# Reshaping a minibinder's interface with FliW

The starting design is a 92-residue minibinder modelled against the flagellar assembly factor FliW from Eubacteriales.

Target sequence: MRGETMLIQTKHFGEAEIDDKKIIRFEQGIFGFEDQKEFVVLYESEAEESPFCWLQSIHETHICLPMIDPLIWFPEYQPDLADEEILKLGALDPNAISVYTVVVVPENLEEMTTNLRAPIVINLETKKGAQIVTVEEQYQIRENLYRRIKTAGEE

Starting binder sequence: NNFRSSEERESIEKAEEALQKIIQMVKELKDSISEKKFESLQSQIQKLQSRVEELIKNGKSSSIEALYFLLRALLYYLAELSGKKIKIFAER

A model of the two together, with the target as the first chain:
């Protein structure tokens, strides 16, 4: 009757007790990890202070992708996602969809990028997720995030 | 403008704390990484340290938040590099 939990090993937060209702199903996996079907989203702290969240595989500890809400740094981001892809997530209302973009953090922070071309899309009501390529071809897989953050800090 | 809200002071303290953690982690990694990588990290620390000092004197809230994001990104990179878990500054 109480929700079940499980223990998983996470890349950055040690052993975590996860409510099984928080597990997100990726029927097609994500790019580069197509055989990984089940993930959780982890946050470092209370949501408003954390700049990153993590897409953590529940099965493979080392598979853990940092993500951001792209609208924080790219407020103009309005990706066109094909309706049939969104419907596969069980969403009839686009407002039930959360959109994240994967970040690559290299040694030189000036080269930090985020993938605006293929966001991670999650329906939080159905707990289904997918990585979906935008209809727009102008969005970059390696959009420079560092430069965008610096520009926002100068406002 | 020398006056700061409590939110700005807390943000500055978080940025300083993040910077000190980064400095310590790089010291601990020195013998585990190449000299080139160590020098690159030290250079980035110096740049970030100068930014923190500048923002303490003259920064706006949005500049502090952007700098904090960069500091957190570097902490994430160091966690990747070391393979060790890090305790993030805020507890639940």
């Amino acid at each position: 009757m109480r929700g079940e939990t499980m223990l998983i090993q996470t890349k950055h937060f040690g052993e975590a007790e996860i409510d099984d209702k928080k597990i997100i199903r990726f029927e097609q996996g994500i790019f580069g990890f197509e055989d990984q079907k089940e993930f959780v989203v982890l946050y470092e702290s209370e949501a408003e202070e954390s700049p990153f969240c993590w897409l953590q595989s529940i099965h493979e500890t080392h598979i853990c992708l940092p993500m951001i809400d792209p609208l924080i740094w790219f407020p103009e981001y309005q990706p066109d996602l094909a309706d049939e892809e969104i419907l596969k997530l069980g969403a009839l209302d686009p407002n039930a969809i959360s959109v994240y973009t994967v970040v690559v953090v290299p040694e030189n922070l000036e080269e930090m990028t985020t993938n605006l071309r293929a966001p991670i899309v999650i329906n939080l009501e159905t707990k289904k997720g997918a990585q979906i390529v935008t209809v727009e071809e102008q969005y970059q897989i390696r959009e420079n995030l560092y430069r965008r953050i610096k520009t926002a800090g100068e406002e | 403008n020398n006056f700061r809200s409590s939110e700005e002071r807390e943000s500055i303290e978080k940025a300083e704390e993040a910077l000190q953690k980064i400095i310590q982690m790089v010291k601990e990694l020195k013998d585990s990484i190449s000299e080139k990588k160590f020098e690159s990290l030290q250079s980035q620390i110096q740049k970030l340290q100068s930014r923190v000092e500048e923002l303490i004197k003259n920064g706006k809230s949005s500049s502090i938040e952007a700098l904090y994001f960069l500091l957190r990104a570097l902490l994430y990179y160091l966690a990747e590099l070391s393979g060790k878990k890090i305790k993030i500054f805020a507890e639940r």

Binder helix 3 lies along the target, settling F69 into a hydrophobic patch that includes FliW's F52, W73 and M112, and Y76 against its H12, W54, P66 and V105. Helix 2 makes polar contacts around target E107, while the binder's C-terminal loop passes target H12 and F13.

All structures and effects on binding reported here come from computation, not experiment. Each mutant carries swaps in the binder and is compared with the baseline, the best design so far, from which it is made.

## R72Y and E80Y

In helix 3, R72 forms a salt bridge with target E44, and E80 engages target K11 and H12. The pair's predicted effect is unfavorable for binding. Both tyrosines still touch FliW, but the salt bridges disappear. Bulky rings may suit one or both sites poorly, and neither is kept.

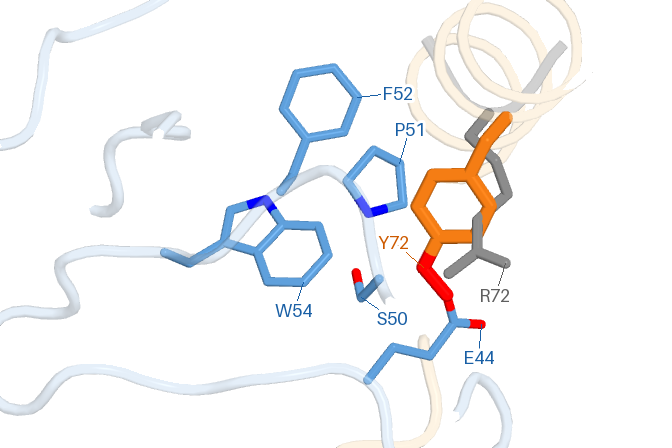
R72Y beside target E44, P51 and F52, with the old side chain gray, the new one orange and target residues blue. Each close-up shows one of several predicted models, with close polar atoms joined by dashes; only those that persist from model to model count as bonds in the text.

## L70M and E80D

L70, in helix 3, rests on target Y146 and I149, while E80 pairs with target K11. Relative to the baseline, these swaps seem to leave modelled complex formation unaffected. Methionine keeps the same partners and aspartate keeps the salt bridge, so the chemistry is probably too similar to matter. The baseline stands.

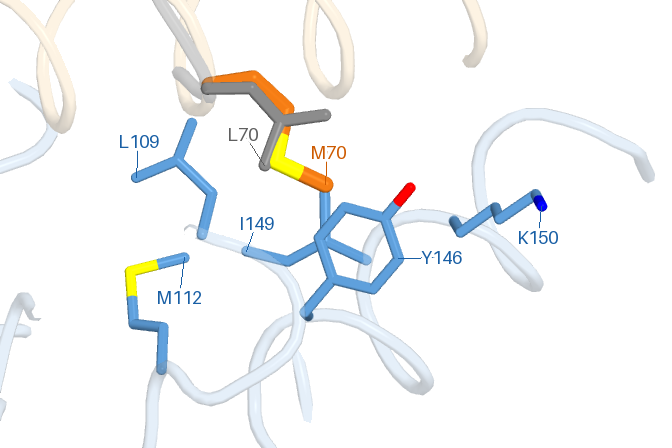
L70M among target M112, Y146 and I149.

## S40Y, Q44M, F69L and R72N

S40 and Q44, in helix 2, hydrogen-bond to the target's E107 loop; F69 fills the hydrophobic patch, and R72 pairs with target E44. This mutant is predicted to be a far worse binder than the baseline and is dropped. It cannot be placed reliably on FliW, so its contacts are unknown. Disturbing the hydrogen bonds while shrinking a central side chain is a plausible cause.

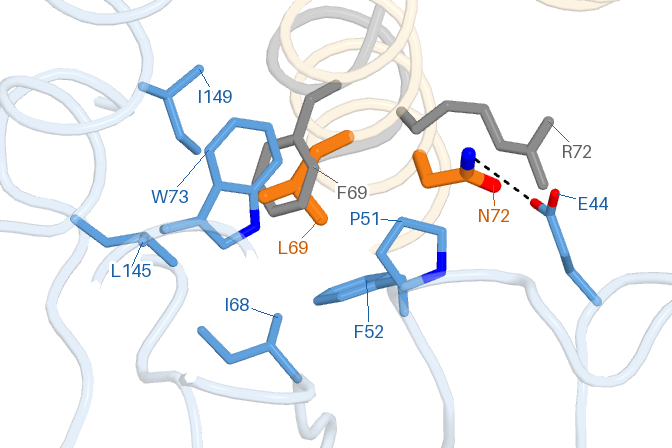
F69L and R72N, shown with target E44, F52, W73 and I149.

## E80L and I88W

E80 engages target K11 and H12, and I88, in the C-terminal loop, leans on target F13. Predicted affinity stays about level, leaving the baseline in place. L80 retains only packing against target H12, while W88 extends to target A16 and L42. Either the salt bridge is dispensable or the added contacts offset its loss.

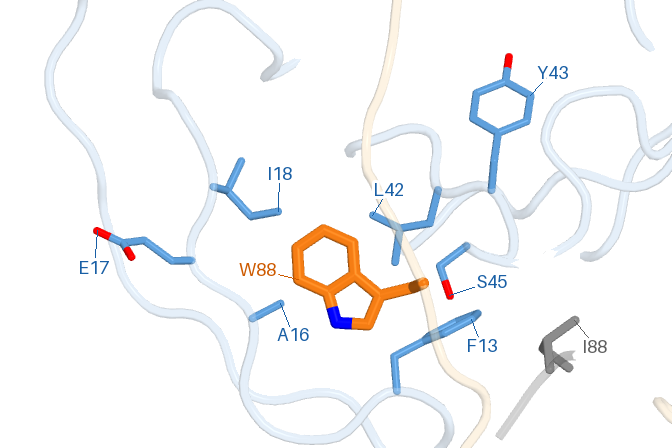
I88W near target F13, A16 and L42, with the old binder laid onto the new pose.

## L74F and I88L

L74, in helix 3, grazes target L109, and I88 contacts target F13. Checked in silico, the pair looks like a wash and is not kept. F74 sits more firmly on target L109 and L88 keeps its partner, but binder Q44 loses its hydrogen bond to the target L109 backbone. Gain and loss may cancel.

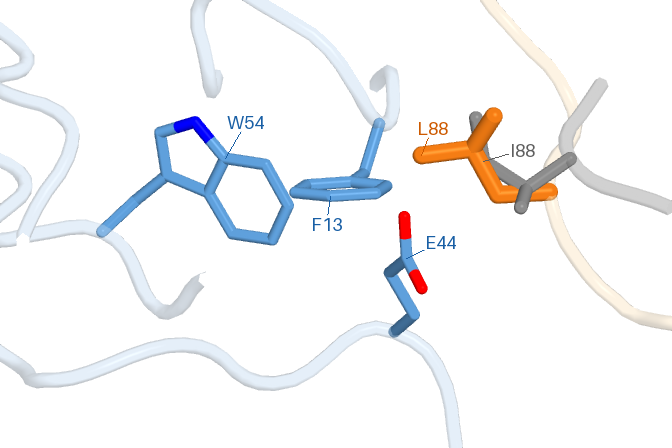
I88L beside target F13, E44 and W54.

## I86L and K87S

In the C-terminal loop, I86 only brushes target H12, and K87 has no lasting partner. The swaps are predicted to make the binder more potent at binding FliW, and both enter the baseline. L86 lies against target F13 and forms a backbone-to-backbone hydrogen bond with target H12; S87 makes only glancing contact. Elsewhere, binder K47 pairs with target E110. Leucine's shape may let the loop settle closer, although neither swap is tested alone.

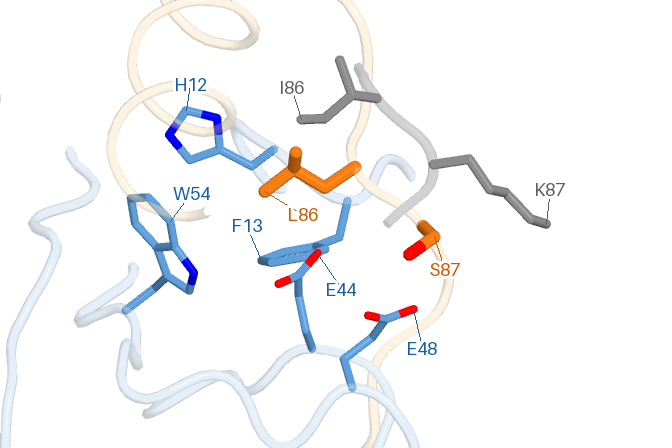
I86L and K87S near target H12, F13 and E44.

## S40E, Q44N, K60G and Y77D

S40 and Q44 hydrogen-bond to the target's E107 loop, Y77 in helix 3 covers target P106 and E107, and the loop residue K60 touches target E155. The computed effect is strongly unfavorable for binding, and the mutant is discarded. No dependable arrangement of the complex emerges. Two new carboxylates near target E107 could repel it, though this is an inference from the baseline's structure.

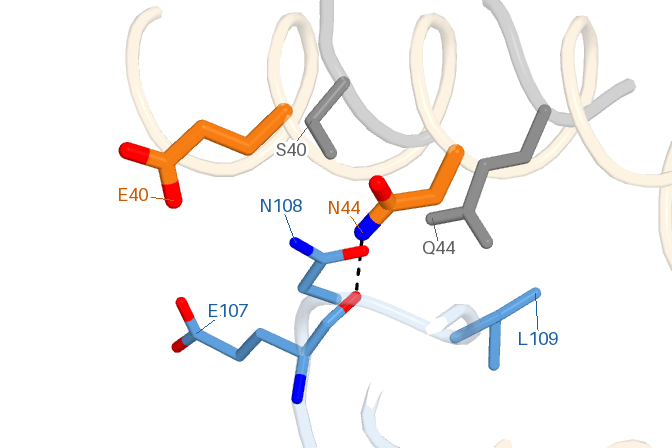
Q44N and S40E, shown with target E107, N108 and L109.

## E65Q, K85R, F89W and R92E

E65, in helix 3, skims target I72 and W73. Along the loop, K85 meets target G14, F89 meets target F13 and E44, and R92 hydrogen-bonds to target Y43. Modelled complex formation seems essentially unaffected, so the baseline stays. R85 shifts to target H12 and W89 to target Y43 and E44, while E92 lets go and Q65 remains marginal. The loop apparently trades contacts of similar worth.

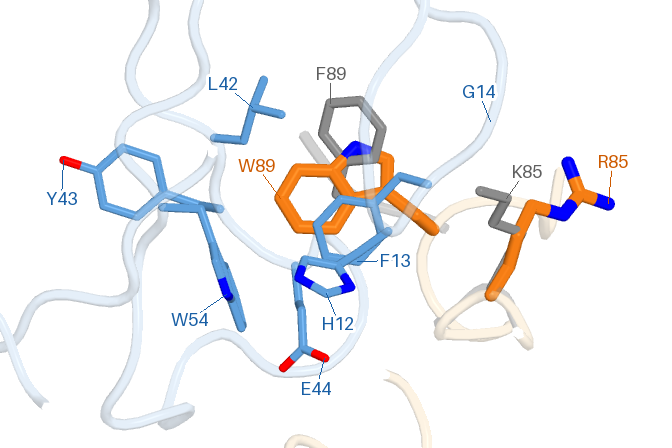
F89W and K85R near target H12, G14, Y43 and E44.

## A66T and L70E

A66 and L70, a turn apart in helix 3, both touch target I149, and L70 also meets target Y146. This mutant is expected to be a worse binder than the baseline and is set aside. T66 adds contacts with target W73, A152 and G153, but E70 loses target I149. A charge on this nonpolar surface is probably costly, and threonine may also crowd its site.

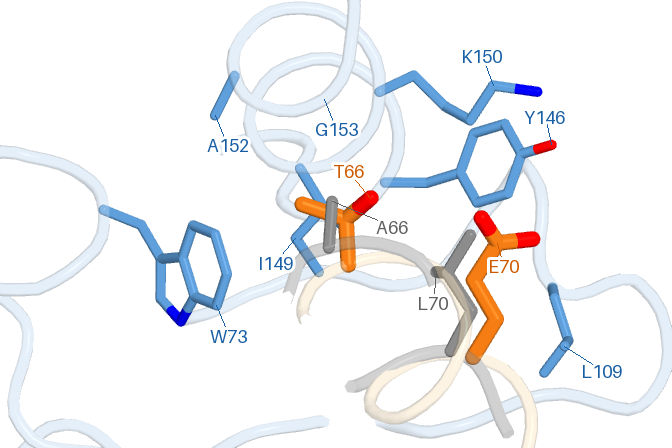
A66T and L70E among target W73, Y146 and I149.

## K37Y, L70F, A79V and R92K

K37, in helix 2, pairs with target E107, and L70 rests on target Y146 and I149. A79, in helix 3, grazes target H12, while R92 bonds to target Y43. Predicted affinity falls sharply, and the baseline is retained. Every new residue makes contact, with F70 reaching target K150 and V79 pressing on target H12. However, helix 2 loses its salt bridges to target E107 and E110 and some of its original hydrogen bonds. That disruption may outweigh the gains, but no single swap can be blamed.

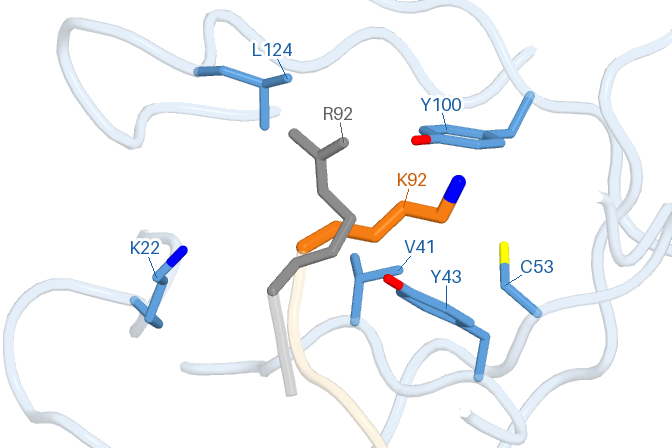
R92K beside target K22, V41 and Y43.

## K14R and L70F

K14, in helix 1, bonds to the target A47 backbone and pairs with target E49; L70 lies on target Y146 and I149. In silico, this looks like an upgrade, and it becomes the baseline. R14 gives up the backbone bond but keeps the salt bridge and lies along target E49. F70 additionally reaches target M112 and K150, plausibly covering the nonpolar surface more fully. The credit remains shared, but the previous mutant's decline evidently does not stem from L70F alone.

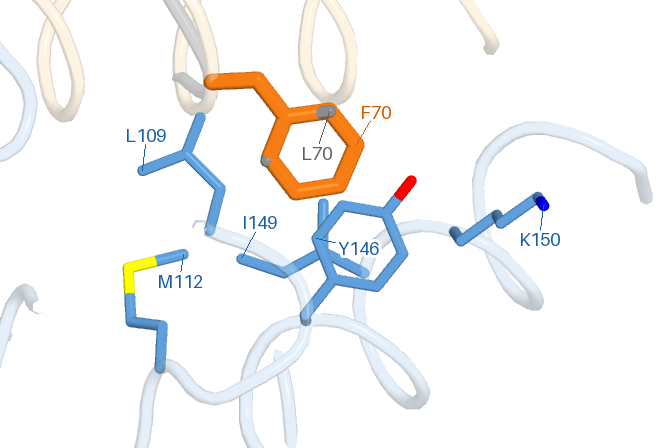
L70F among target M112, Y146, I149 and K150.

## K37M, R72S, F89I and E91N

K37 pairs with target E107, and R72 now with target E44 and E48. The loop residues F89 and E91 make faint contacts around target Y43. The swaps are predicted to render the binder less potent at binding FliW and are not carried forward. I89 finds target F13 and L42, and N91 finds target I18 and K22, but M37 and S72 cannot form salt bridges. Removing both positive charges from an acidic interface may be the cost.

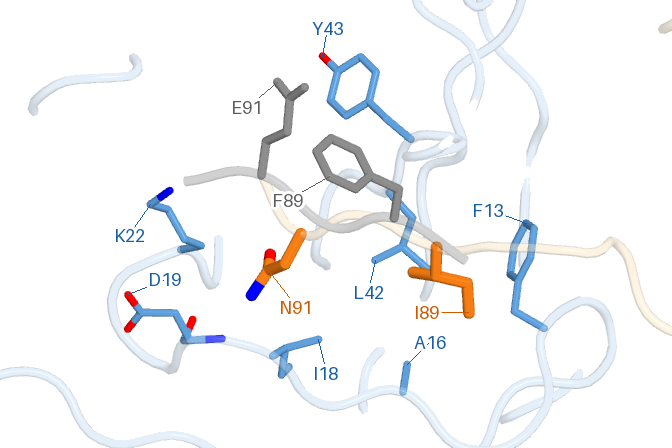
F89I and E91N near target F13, I18, K22 and L42.

## E10K, S62R, E65Q and K85P

E10, in helix 1, has no stable contact. Early in helix 3, S62 brushes target G153 and E155, and E65 brushes target W73; K85 engages target K11 and H12. The predicted effect is favorable for binding, and all four swaps join the baseline. R62 hydrogen-bonds to the target I72 backbone, and binder R62, Q65 and A66 close around target W73. K10 stays unengaged and P85 hardly touches FliW, so the enclosed tryptophan is the likeliest explanation, though no swap is isolated.

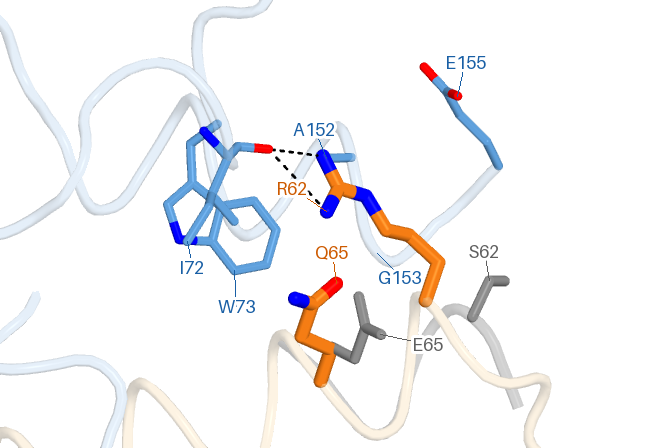
S62R and E65Q around target I72, W73 and A152.

## A66M and R72S

A66 now sits against target W73 and I149, while R72 bridges to target E44 and E48. Relative to the baseline, the pair seems to disfavor modelled complex formation and is dropped. M66 leaves target W73 for target K150 and G153, S72 loses the salt bridges, and binder R14 parts from target E49. Methionine may be too long for the space that alanine occupies.

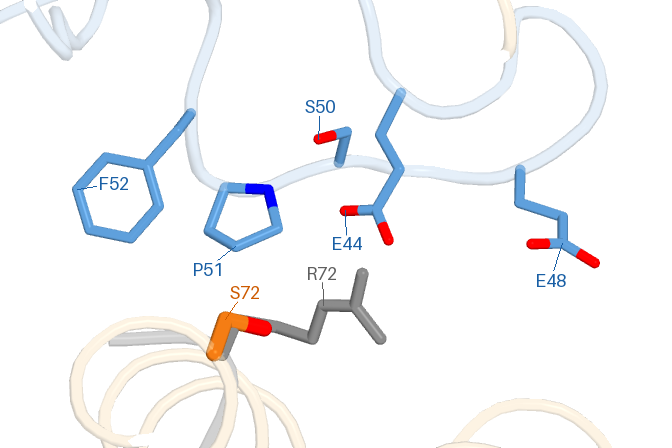
R72S beside target E44, E48, P51 and F52.

## A66M and A79S

A66 touches target W73 and I149, whereas A79 has no persistent partner. This mutant is computed to be a much worse binder than the baseline, which stands. S79 gains a hydrogen bond to target H12, but binder R62, Q65 and M66 all lose target W73. The repeated decline points toward crowding by methionine, and its greater size here suggests that A79S adds a penalty.

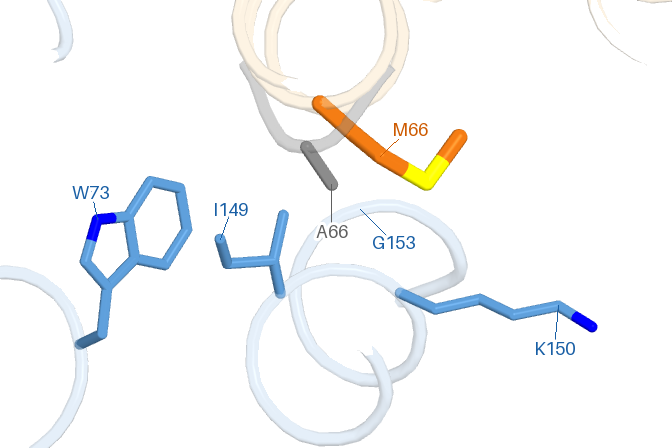
A66M among target W73, I149, K150 and G153.

## R51E and A90L

R51, in helix 2, lightly touches target G153, and the loop residue A90 skims target Y43 and E46. Predicted affinity stays roughly level, and neither swap is kept. E51 forms a salt bridge with target K150, while L90 remains loosely engaged. The new ion pair may be too exposed to add much, or may be offset by losses such as binder A66 leaving target W73.

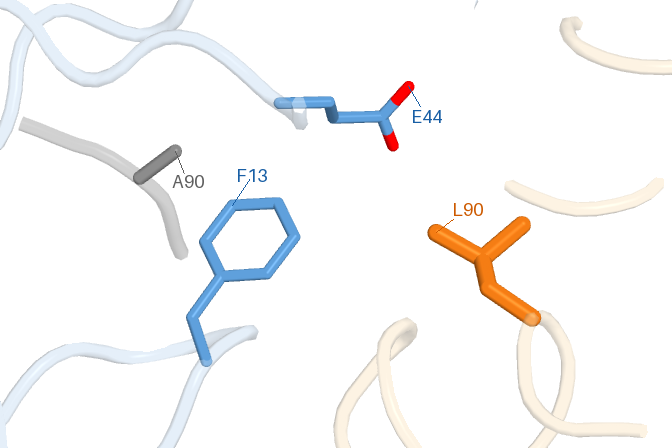
A90L near target F13 and E44, with the old binder laid onto the new pose.

## R72S and F89I

R72 pairs with target E44 and E48, and F89 grazes target L42 through S45. Checked computationally, the mutant looks about even with the baseline, which is retained. S72 still touches target P51 and F52, binder Y68 gains contact with that proline, and I89 has no regular partner. The arginine's salt bridges thus appear dispensable here, suggesting that the earlier declines with R72S depend on its companion swaps.

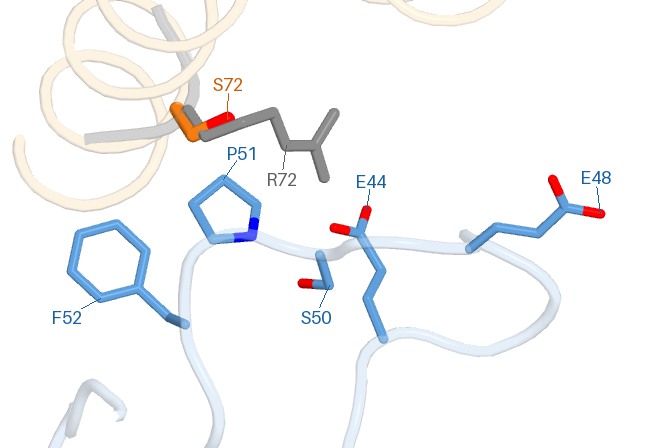
R72S with target E44, E48, P51 and F52.

## R62L and L86V

R62 bonds to the target I72 backbone and lies on target W73 and A152; L86 nestles among target H12, F13 and W54. The swaps are expected to make the binder less potent at binding FliW and are rejected. L62 turns to target G153 and E154, and V86 keeps its backbone hydrogen bond but loses its packing. Both replacements are probably too short to reach their aromatic partners.

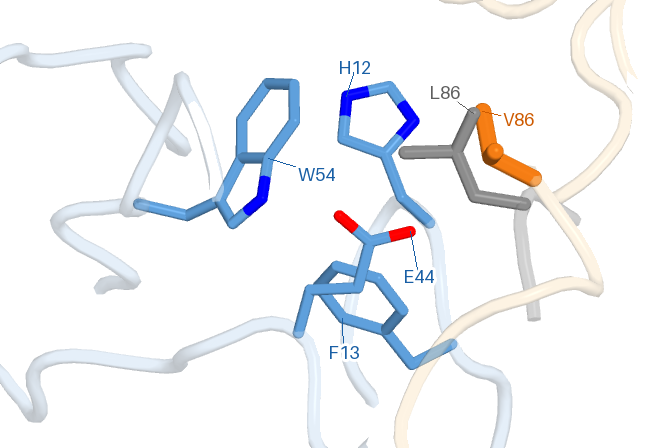
L86V beside target H12, F13 and W54.

## The design carrying E10K, K14R, S62R, E65Q, L70F, K85P, I86L and K87S

The best design combines these eight swaps. It is predicted to bind far better than the starting design, and its interface is modelled with confidence.

Final binder sequence: NNFRSSEERKSIERAEEALQKIIQMVKELKDSISEKKFESLQSQIQKLQSRVEELIKNGKSRSIQALYFFLRALLYYLAELSGKPLSIFAER

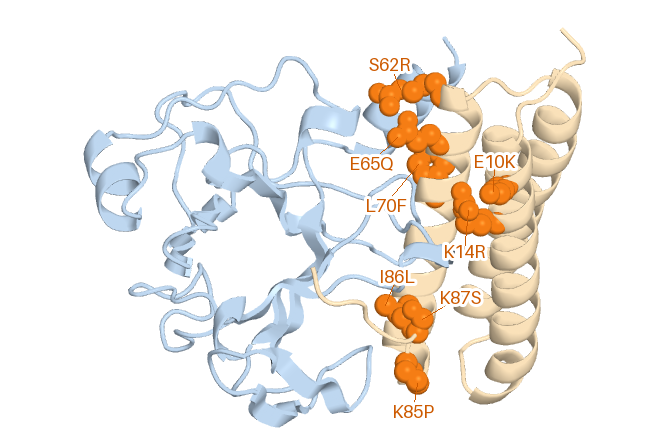
The whole final complex, with FliW pale blue, the binder pale orange and side chains that differ from the start as orange spheres.

## What FliW wants from a binder

The predictions favor an aromatic face on helix 3: F69 in the central hydrophobic patch, Y76 against target H12 and W54, and Y77 over target P106 and E107. Binder position 70 suits a large nonpolar residue, with phenylalanine reaching furthest. Between these rings, binder A66 and A73 allow a close approach, while R62 and Q65 help enclose target W73.

Around this core, the favored design keeps K37, S40, Q44 and K47 as cationic or hydrogen-bonding partners for the target loop from E107 to E110, and R14 opposite target E49. In the binder's C-terminal loop, L86 combines a backbone hydrogen bond with packing that neither isoleucine nor valine achieves. Binder positions 88 to 90 appear tolerant, and the salt bridges of R72 or E80 can be lost in some combinations without a clear predicted cost.

Because swaps always come in groups, the cautions are inferences. The predictions argue against enlarging binder A66 or A79, placing acids at binder positions 40, 70 or 77, shrinking F69, or stripping helix 2 of its polar contacts. Extra contacts at the margins do not reliably help, and the models favor those that leave the aromatic core and its polar border seated.